User: How does a small protein grip a site that mixes greasy side chains, charges and backbone groups along a helix and the loop after it? The target is phycocyanin from an unclassified Leptolyngbyaceae, possibly just one domain, and the binder is an 87-residue minibinder.

Target: MTIDLNQAALSDSEQQDVMETIASIHLKLSFLINMTQAERRSLAKVGDKTRVFVQKAMEVVNRNDEFLPRSFDVDEMRRAVKLYESLYPILLSLGQLHELLEDTYYVAANEAYASARVVYQSAKAHGRGIGVDTVVEELGTRFSRKSRKSPPQTR

Starting binder: MSKIEEKLEELAEVLKKNKGKSDKWKVQLFLRVMKALFPKYKGDILDVKIEEIEDPKEFLRKIINDPKVPEGMRKGAKIVLEELEKQ

Predicted starting complex, target first:
Amino acid sequence: MTIDLNQAALSDSEQQDVMETIASIHLKLSFLINMTQAERRSLAKVGDKTRVFVQKAMEVVNRNDEFLPRSFDVDEMRRAVKLYESLYPILLSLGQLHELLEDTYYVAANEAYASARVVYQSAKAHGRGIGVDTVVEELGTRFSRKSRKSPPQTR
Amino acid sequence: MSKIEEKLEELAEVLKKNKGKSDKWKVQLFLRVMKALFPKYKGDILDVKIEEIEDPKEFLRKIINDPKVPEGMRKGAKIVLEELEKQ
Repeated sequence: MTIDLNQAALSDSEQQDVMETIASIHLKLSFLINMTQAERRSLAKVGDKTRVFVQKAMEVVNRNDEFLPRSFDVDEMRRAVKLYESLYPILLSLGQLHELLEDTYYVAANEAYASARVVYQSAKAHGRGIGVDTVVEELGTRFSRKSRKSPPQTR
Repeated sequence: MSKIEEKLEELAEVLKKNKGKSDKWKVQLFLRVMKALFPKYKGDILDVKIEEIEDPKEFLRKIINDPKVPEGMRKGAKIVLEELEKQ
């Protein structure tokens, strides 16, 4: 996996444009809800077979609903099915974008962390007394468990 | 006209179309939109859980009157408060 950091740049104005687009999506999808983890666990999982089953059930009802109990709200069923069908391609598209963004973020973060380790090691070795002593002490605290390759020098 | 002001007008239009929604629903939409519009804001006011807000109108008034809050966010809170104060 490779990223060209000279080409993959995002200016402050470009970042703001993306964030403003996200705000517009929130406004267009104002009806979206949250649920707790417990609420989420109580819901049935919906896979491909369940989607096909629901689609076929709606087709049956559209042709003839006389077999349904009088208390059954066909209009509520239609609204739920229509909303579900409308959200599905949006969910897939956002999932693909999220995966790309997450992968790009992790690559960039790992490159940044590798550079930060070099900065710490160089400052520790060569930066004593030139205004970075406090930063070296602070960074050493954060790396004490993970920095076996770059332990603080005792002298 | 900034793009932030454009989004605040869009927020106002969504609120007008959703008069029947609860005060907490409207505040939650506000929080969702403000988190996106102000990603560099470091204060805790946008991190509040909606169920912990006892008085949505007072929550918005605190935002409106806090000079440490960005002007665009204070304007957004005023838009929502005005909608909550309509019947």

Model: It has to cover nonpolar surface while finding partners for any polar groups it buries. The starting design meets the site with its first two helices and a loop. All structures and binding effects here are inferred by computation, not measured.

User: With the starting design as the incumbent, the best so far, what does the swap K7F do?

Model: Binder K7, in helix 1, rests against target E20 and S24 and hydrogen-bonds to S24. The variant is about as likely to bind, by the model, so the incumbent stays. F7 touches target E20, A23 and S24 without the hydrogen bond, while binder K3, V14 and L37 lose contacts. Gains and losses may cancel.

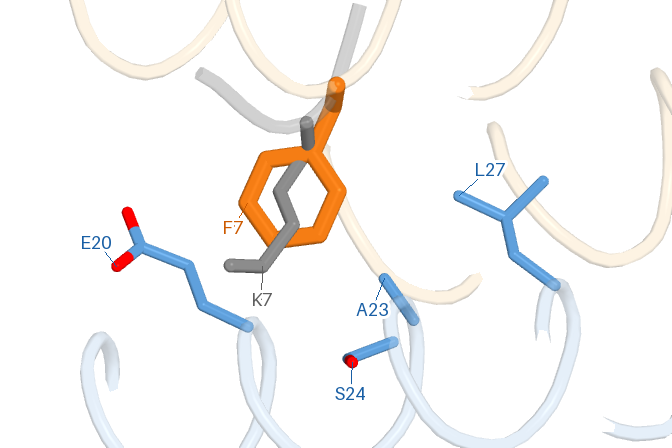
K7F beside target E20, A23, S24 and L27, with the old side chain gray, the new one orange and target residues blue. Throughout, dashed lines are the polar contacts of just the one model drawn; the text follows the consensus of the predictions, so the two can differ.

User: What about A36L?

Model: Binder A36, in helix 2, sits against target I22 and A23. The swap is expected to hurt greatly. Leucine keeps those neighbors and reaches target H26, but binder R32 loses its packing and hydrogen bonds with that histidine. The larger side chain probably crowds the arginine away.

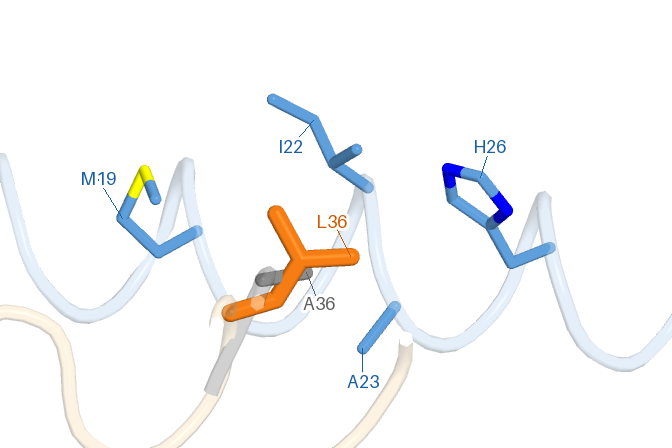
A36L near target M19, I22, A23 and H26.

User: How do K3F and R32Q fare together?

Model: Binder K3, in helix 1, forms a salt bridge with target D17 and touches E20. Binder R32, in helix 2, lies against target H26 and hydrogen-bonds to its side chain and to the backbone of target H26, L29 and S30. This variant is a far poorer predicted binder. It has no reliable placement on the target, so new contacts are unknown. Shorter, neutral glutamine may be unable to sustain arginine's network, though either swap could contribute.

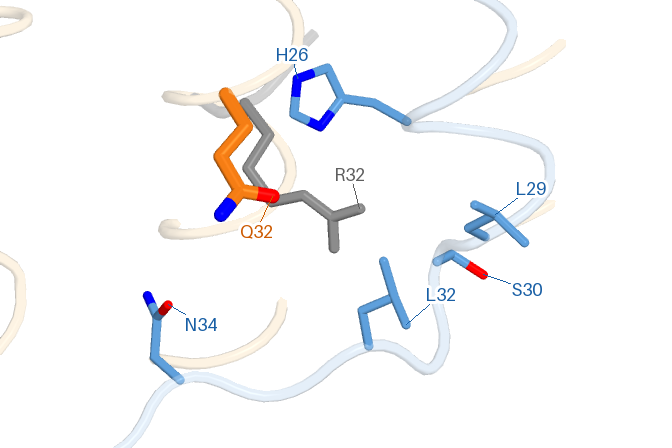
R32Q with target H26, L29, S30, L32 and N34.

User: And K7L with A12K?

Model: Binder K7 contacts target E20 and S24, while A12, also in helix 1, has no steady partner. The pair is expected to help, and both swaps enter the incumbent. L7 covers target E20, A23 and S24. Binder E10 gains a salt bridge to target K28, and binder K3 loses its bridge to target D17. Leucine plausibly fits well over the small alanine and serine, and K12 remains out of contact, but the two effects are not separated.

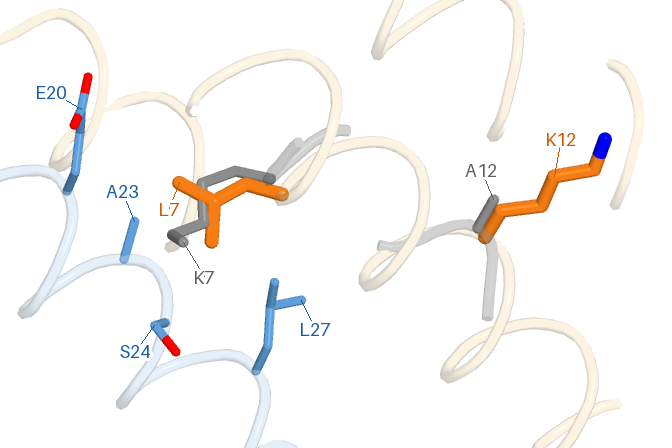
K7L and A12K, with target E20, A23, S24 and L27.

User: What happens with E10D and K35E?

Model: Binder E10, in helix 1, leans on target L27 and pairs with K28; binder K35, in helix 2, has no lasting contact. The swaps are expected to make little difference and are not kept. The shorter D10 only grazes target L27, without the salt bridge, and E35 stays free. That bridge may therefore be dispensable.

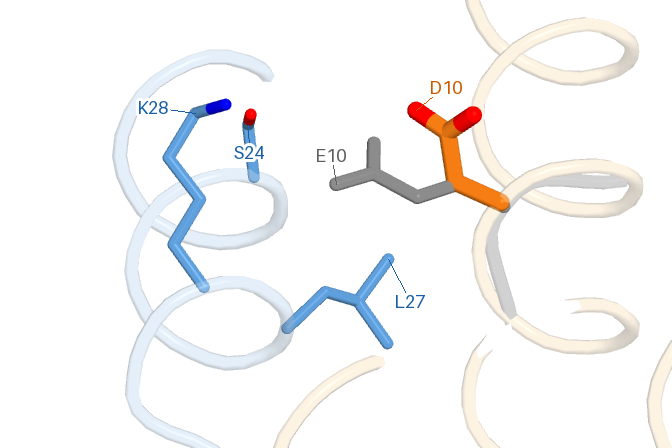
E10D beside target S24, L27 and K28.

User: What does V69I do?

Model: Binder V69 lies in a loop with no steady target contact. The variant is neither a better nor a poorer predicted binder, and the incumbent stands. Isoleucine also stays off the interface, which probably explains the result.

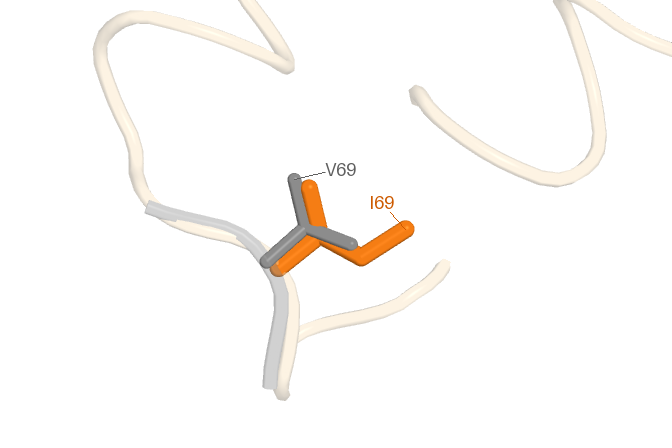
V69I, with no target residue close enough to draw.

User: How about K40M?

Model: Binder K40, in the loop after helix 2, forms a salt bridge with target D12. By the model, the variant is less likely to bind. M40 finds no stable partner, and contacts shift elsewhere: binder K3 regains target D17, for example, but binder K3 and L7 leave target E20, and binder A36 leaves target I22. Removing the charge may release a tether at this end.

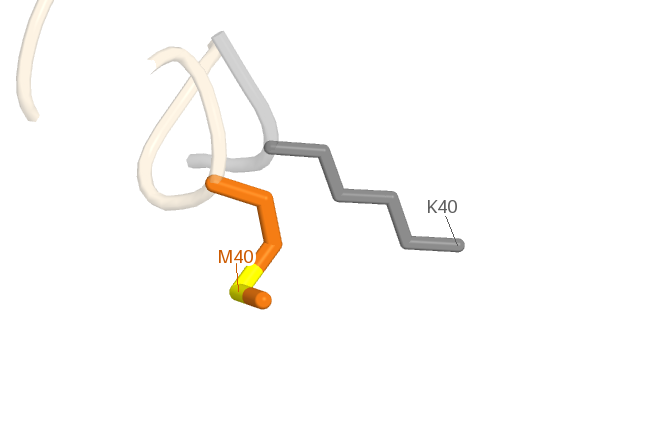
K40M with the old binder laid onto the new pose, and no target residue near enough to draw.

User: What comes of L7M plus V14A?

Model: Binder L7 covers target E20, A23 and S24, and V14, further along binder helix 1, touches target L27. The result is a much poorer predicted binder. M7 loses target E20, and A14 merely brushes target L27 and S30. New hydrogen bonds form elsewhere, but binder E10 loses its salt bridge and R32 its bond to the target S30 backbone. Thinner nonpolar packing is a plausible cause, with neither swap isolated.

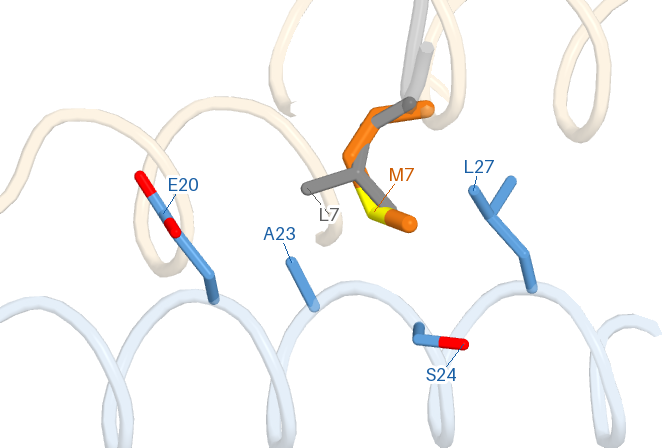
L7M near target E20, A23, S24 and L27.

User: And V14S with L37M?

Model: Binder V14 meets target L27. Binder L37, in helix 2, rests on target E20 and A23 and makes a backbone hydrogen bond to target Q16. These swaps are expected to hurt. S14 scarcely reaches target L27 and S30, and M37 keeps only the backbone bond. Lost packing at either position may outweigh a new hydrogen bond from binder E10 to target S24.

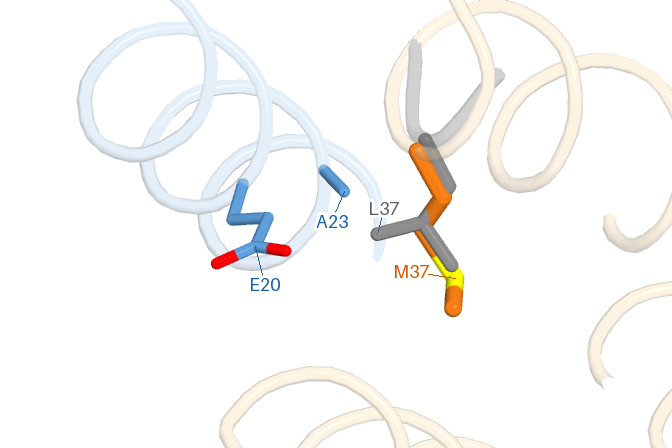
L37M beside target E20 and A23.

User: What about E10L and R32S?

Model: Binder E10 engages target L27 and K28, while binder R32 bonds to target H26, L29 and S30. Binding becomes far less likely, by the model. No dependable arrangement of the complex emerges. Serine is presumably too short to replace arginine's bonds, although E10L may share responsibility.

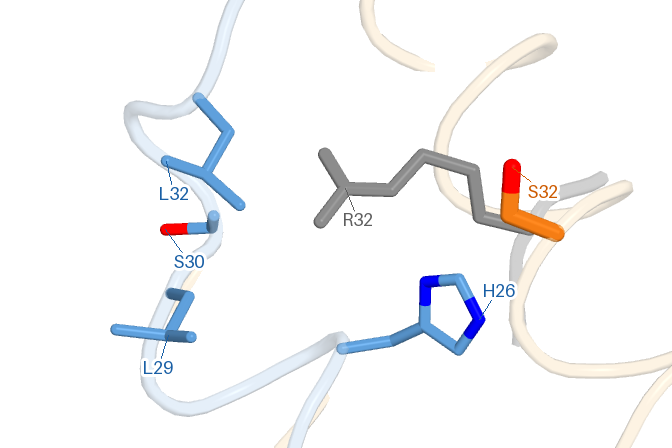
R32S with target H26, L29, S30 and L32.

User: How does E58K fare?

Model: Binder E58, in helix 3, has no regular contact with the target. Reversing its charge is expected neither to help nor to hurt, so the incumbent remains. K58 has no target partner either, and is probably too distant to matter.

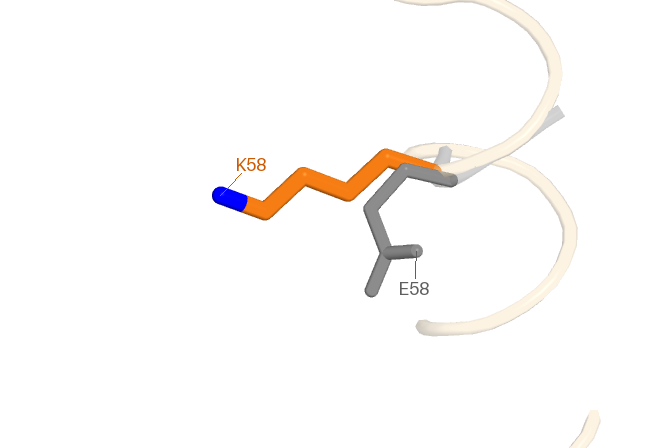
E58K, with no target residue within drawing range.

User: What do L7Q and E10S do?

Model: Binder L7 lies over target E20, A23 and S24, and binder E10 meets target L27 and K28. Together the swaps are expected to hurt badly. Q7 hydrogen-bonds to the target E20 backbone and touches S24 but loses A23, while S10 hardly reaches target L27. Binder L29 also loses target L27, though binder K3 recovers its salt bridge. The polar gains seem unable to repay the pair's lost packing.

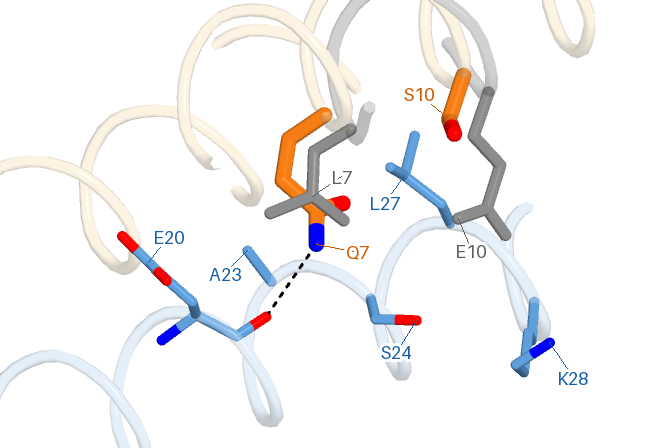
L7Q and E10S near target E20, A23, S24, L27 and K28.

User: And P39Y?

Model: Binder P39, in the loop after helix 2, touches target M19. The variant is a better predicted binder and becomes the incumbent. Y39 spreads across target Q15, Q16 and M19 and hydrogen-bonds to the Q16 backbone. Binder V14 loses target L27, and binder L37 loses target Q16 and A23. Tyrosine's broad ring and hydrogen bonding apparently more than compensate.

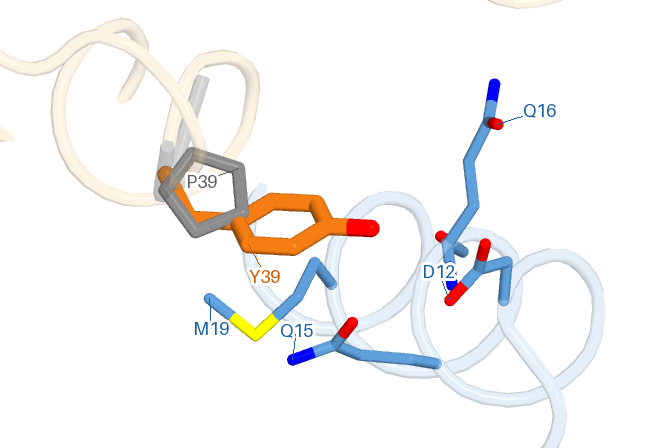
P39Y beside target D12, Q15, Q16 and M19.

User: What does R32E do?

Model: In the new incumbent, binder R32 still bonds to target H26, L29 and S30. This swap is expected to hurt. E32 touches target H26 but makes none of those hydrogen bonds. Backbone carbonyls need donors, so a likely reason is that glutamate's carboxylate supplies none.

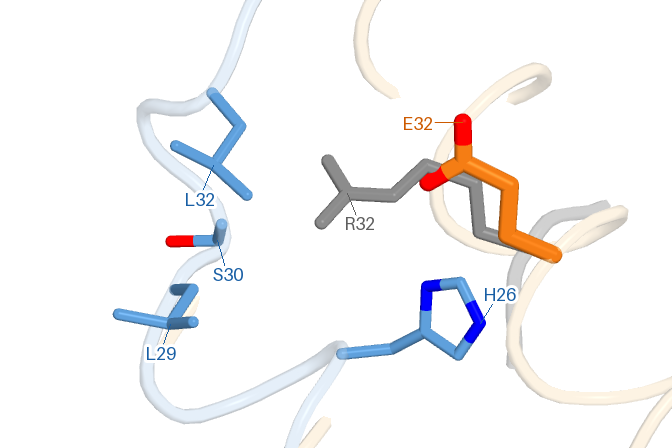
R32E near target H26, L29, S30 and L32.

User: How about K16R?

Model: Binder K16, in helix 1, has no consistent target partner. By the model, binding is about equally likely, and the swap is not carried forward. Arginine keeps the charge and also makes no steady contact, so the interface presumably changes little.

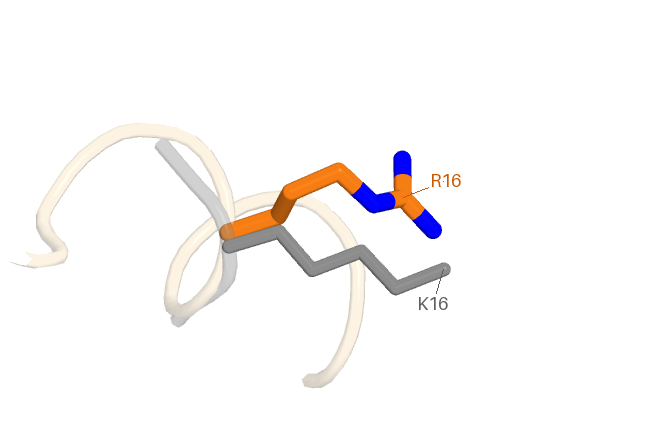
K16R, with no target residue close enough to show.

User: And R32G?

Model: Binder R32 holds target H26 and the backbone of the adjoining loop. With glycine, the design is a poorer predicted binder. G32 only skims target H26. Binder W25 gains a hydrogen bond to the target S30 backbone, while binder E10 loses its salt bridge. The missing arginine network is again the probable cost, and glycine may also loosen the helix.

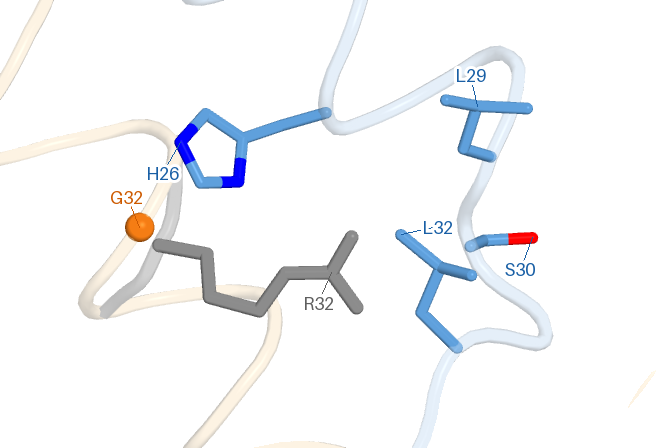
R32G with target H26, L29, S30 and L32.

User: Which design is best overall, and what does this target want?

Model: The incumbent carrying K7L, A12K and P39Y is best, a far better predicted binder than the start, with a confidently modelled interface.

Final binder: MSKIEELLEELKEVLKKNKGKSDKWKVQLFLRVMKALFYKYKGDILDVKIEEIEDPKEFLRKIINDPKVPEGMRKGAKIVLEELEKQ

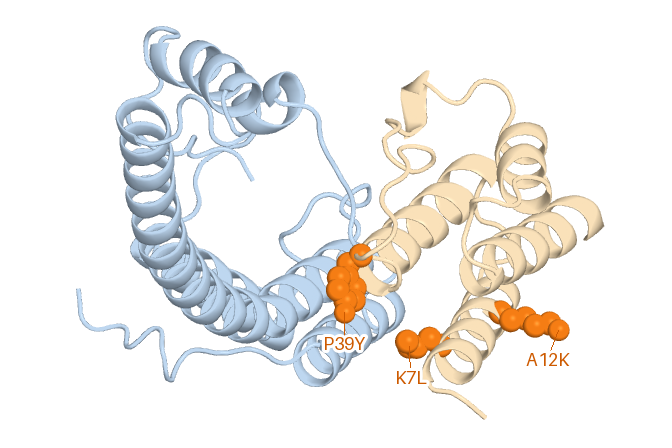
The whole final complex, with the target pale blue, the binder pale orange and side chains that differ from the start as orange spheres.

The predictions favor arginine at binder position 32, hydrogen-bonding to target H26 and the loop backbone, with a small alanine at 36 leaving it room. They favor tyrosine at binder position 39, against target Q15, Q16 and M19. Between these ends, binder L7 and L37 pack around target E20, while binder E10, L11, L29 and V33 surround target L27 and binder W25 meets target S30. Support for leucine at 7 comes only from paired swaps, and binder L11, W25, L29 and V33 are never varied.

Binder K40 is preferred over methionine, although its salt bridge is not among the final contacts. Single swaps away from the interface are expected to change little. The predictions argue against replacing R32, adding bulk at 36, or trading the binder's central packing for shorter or more polar side chains.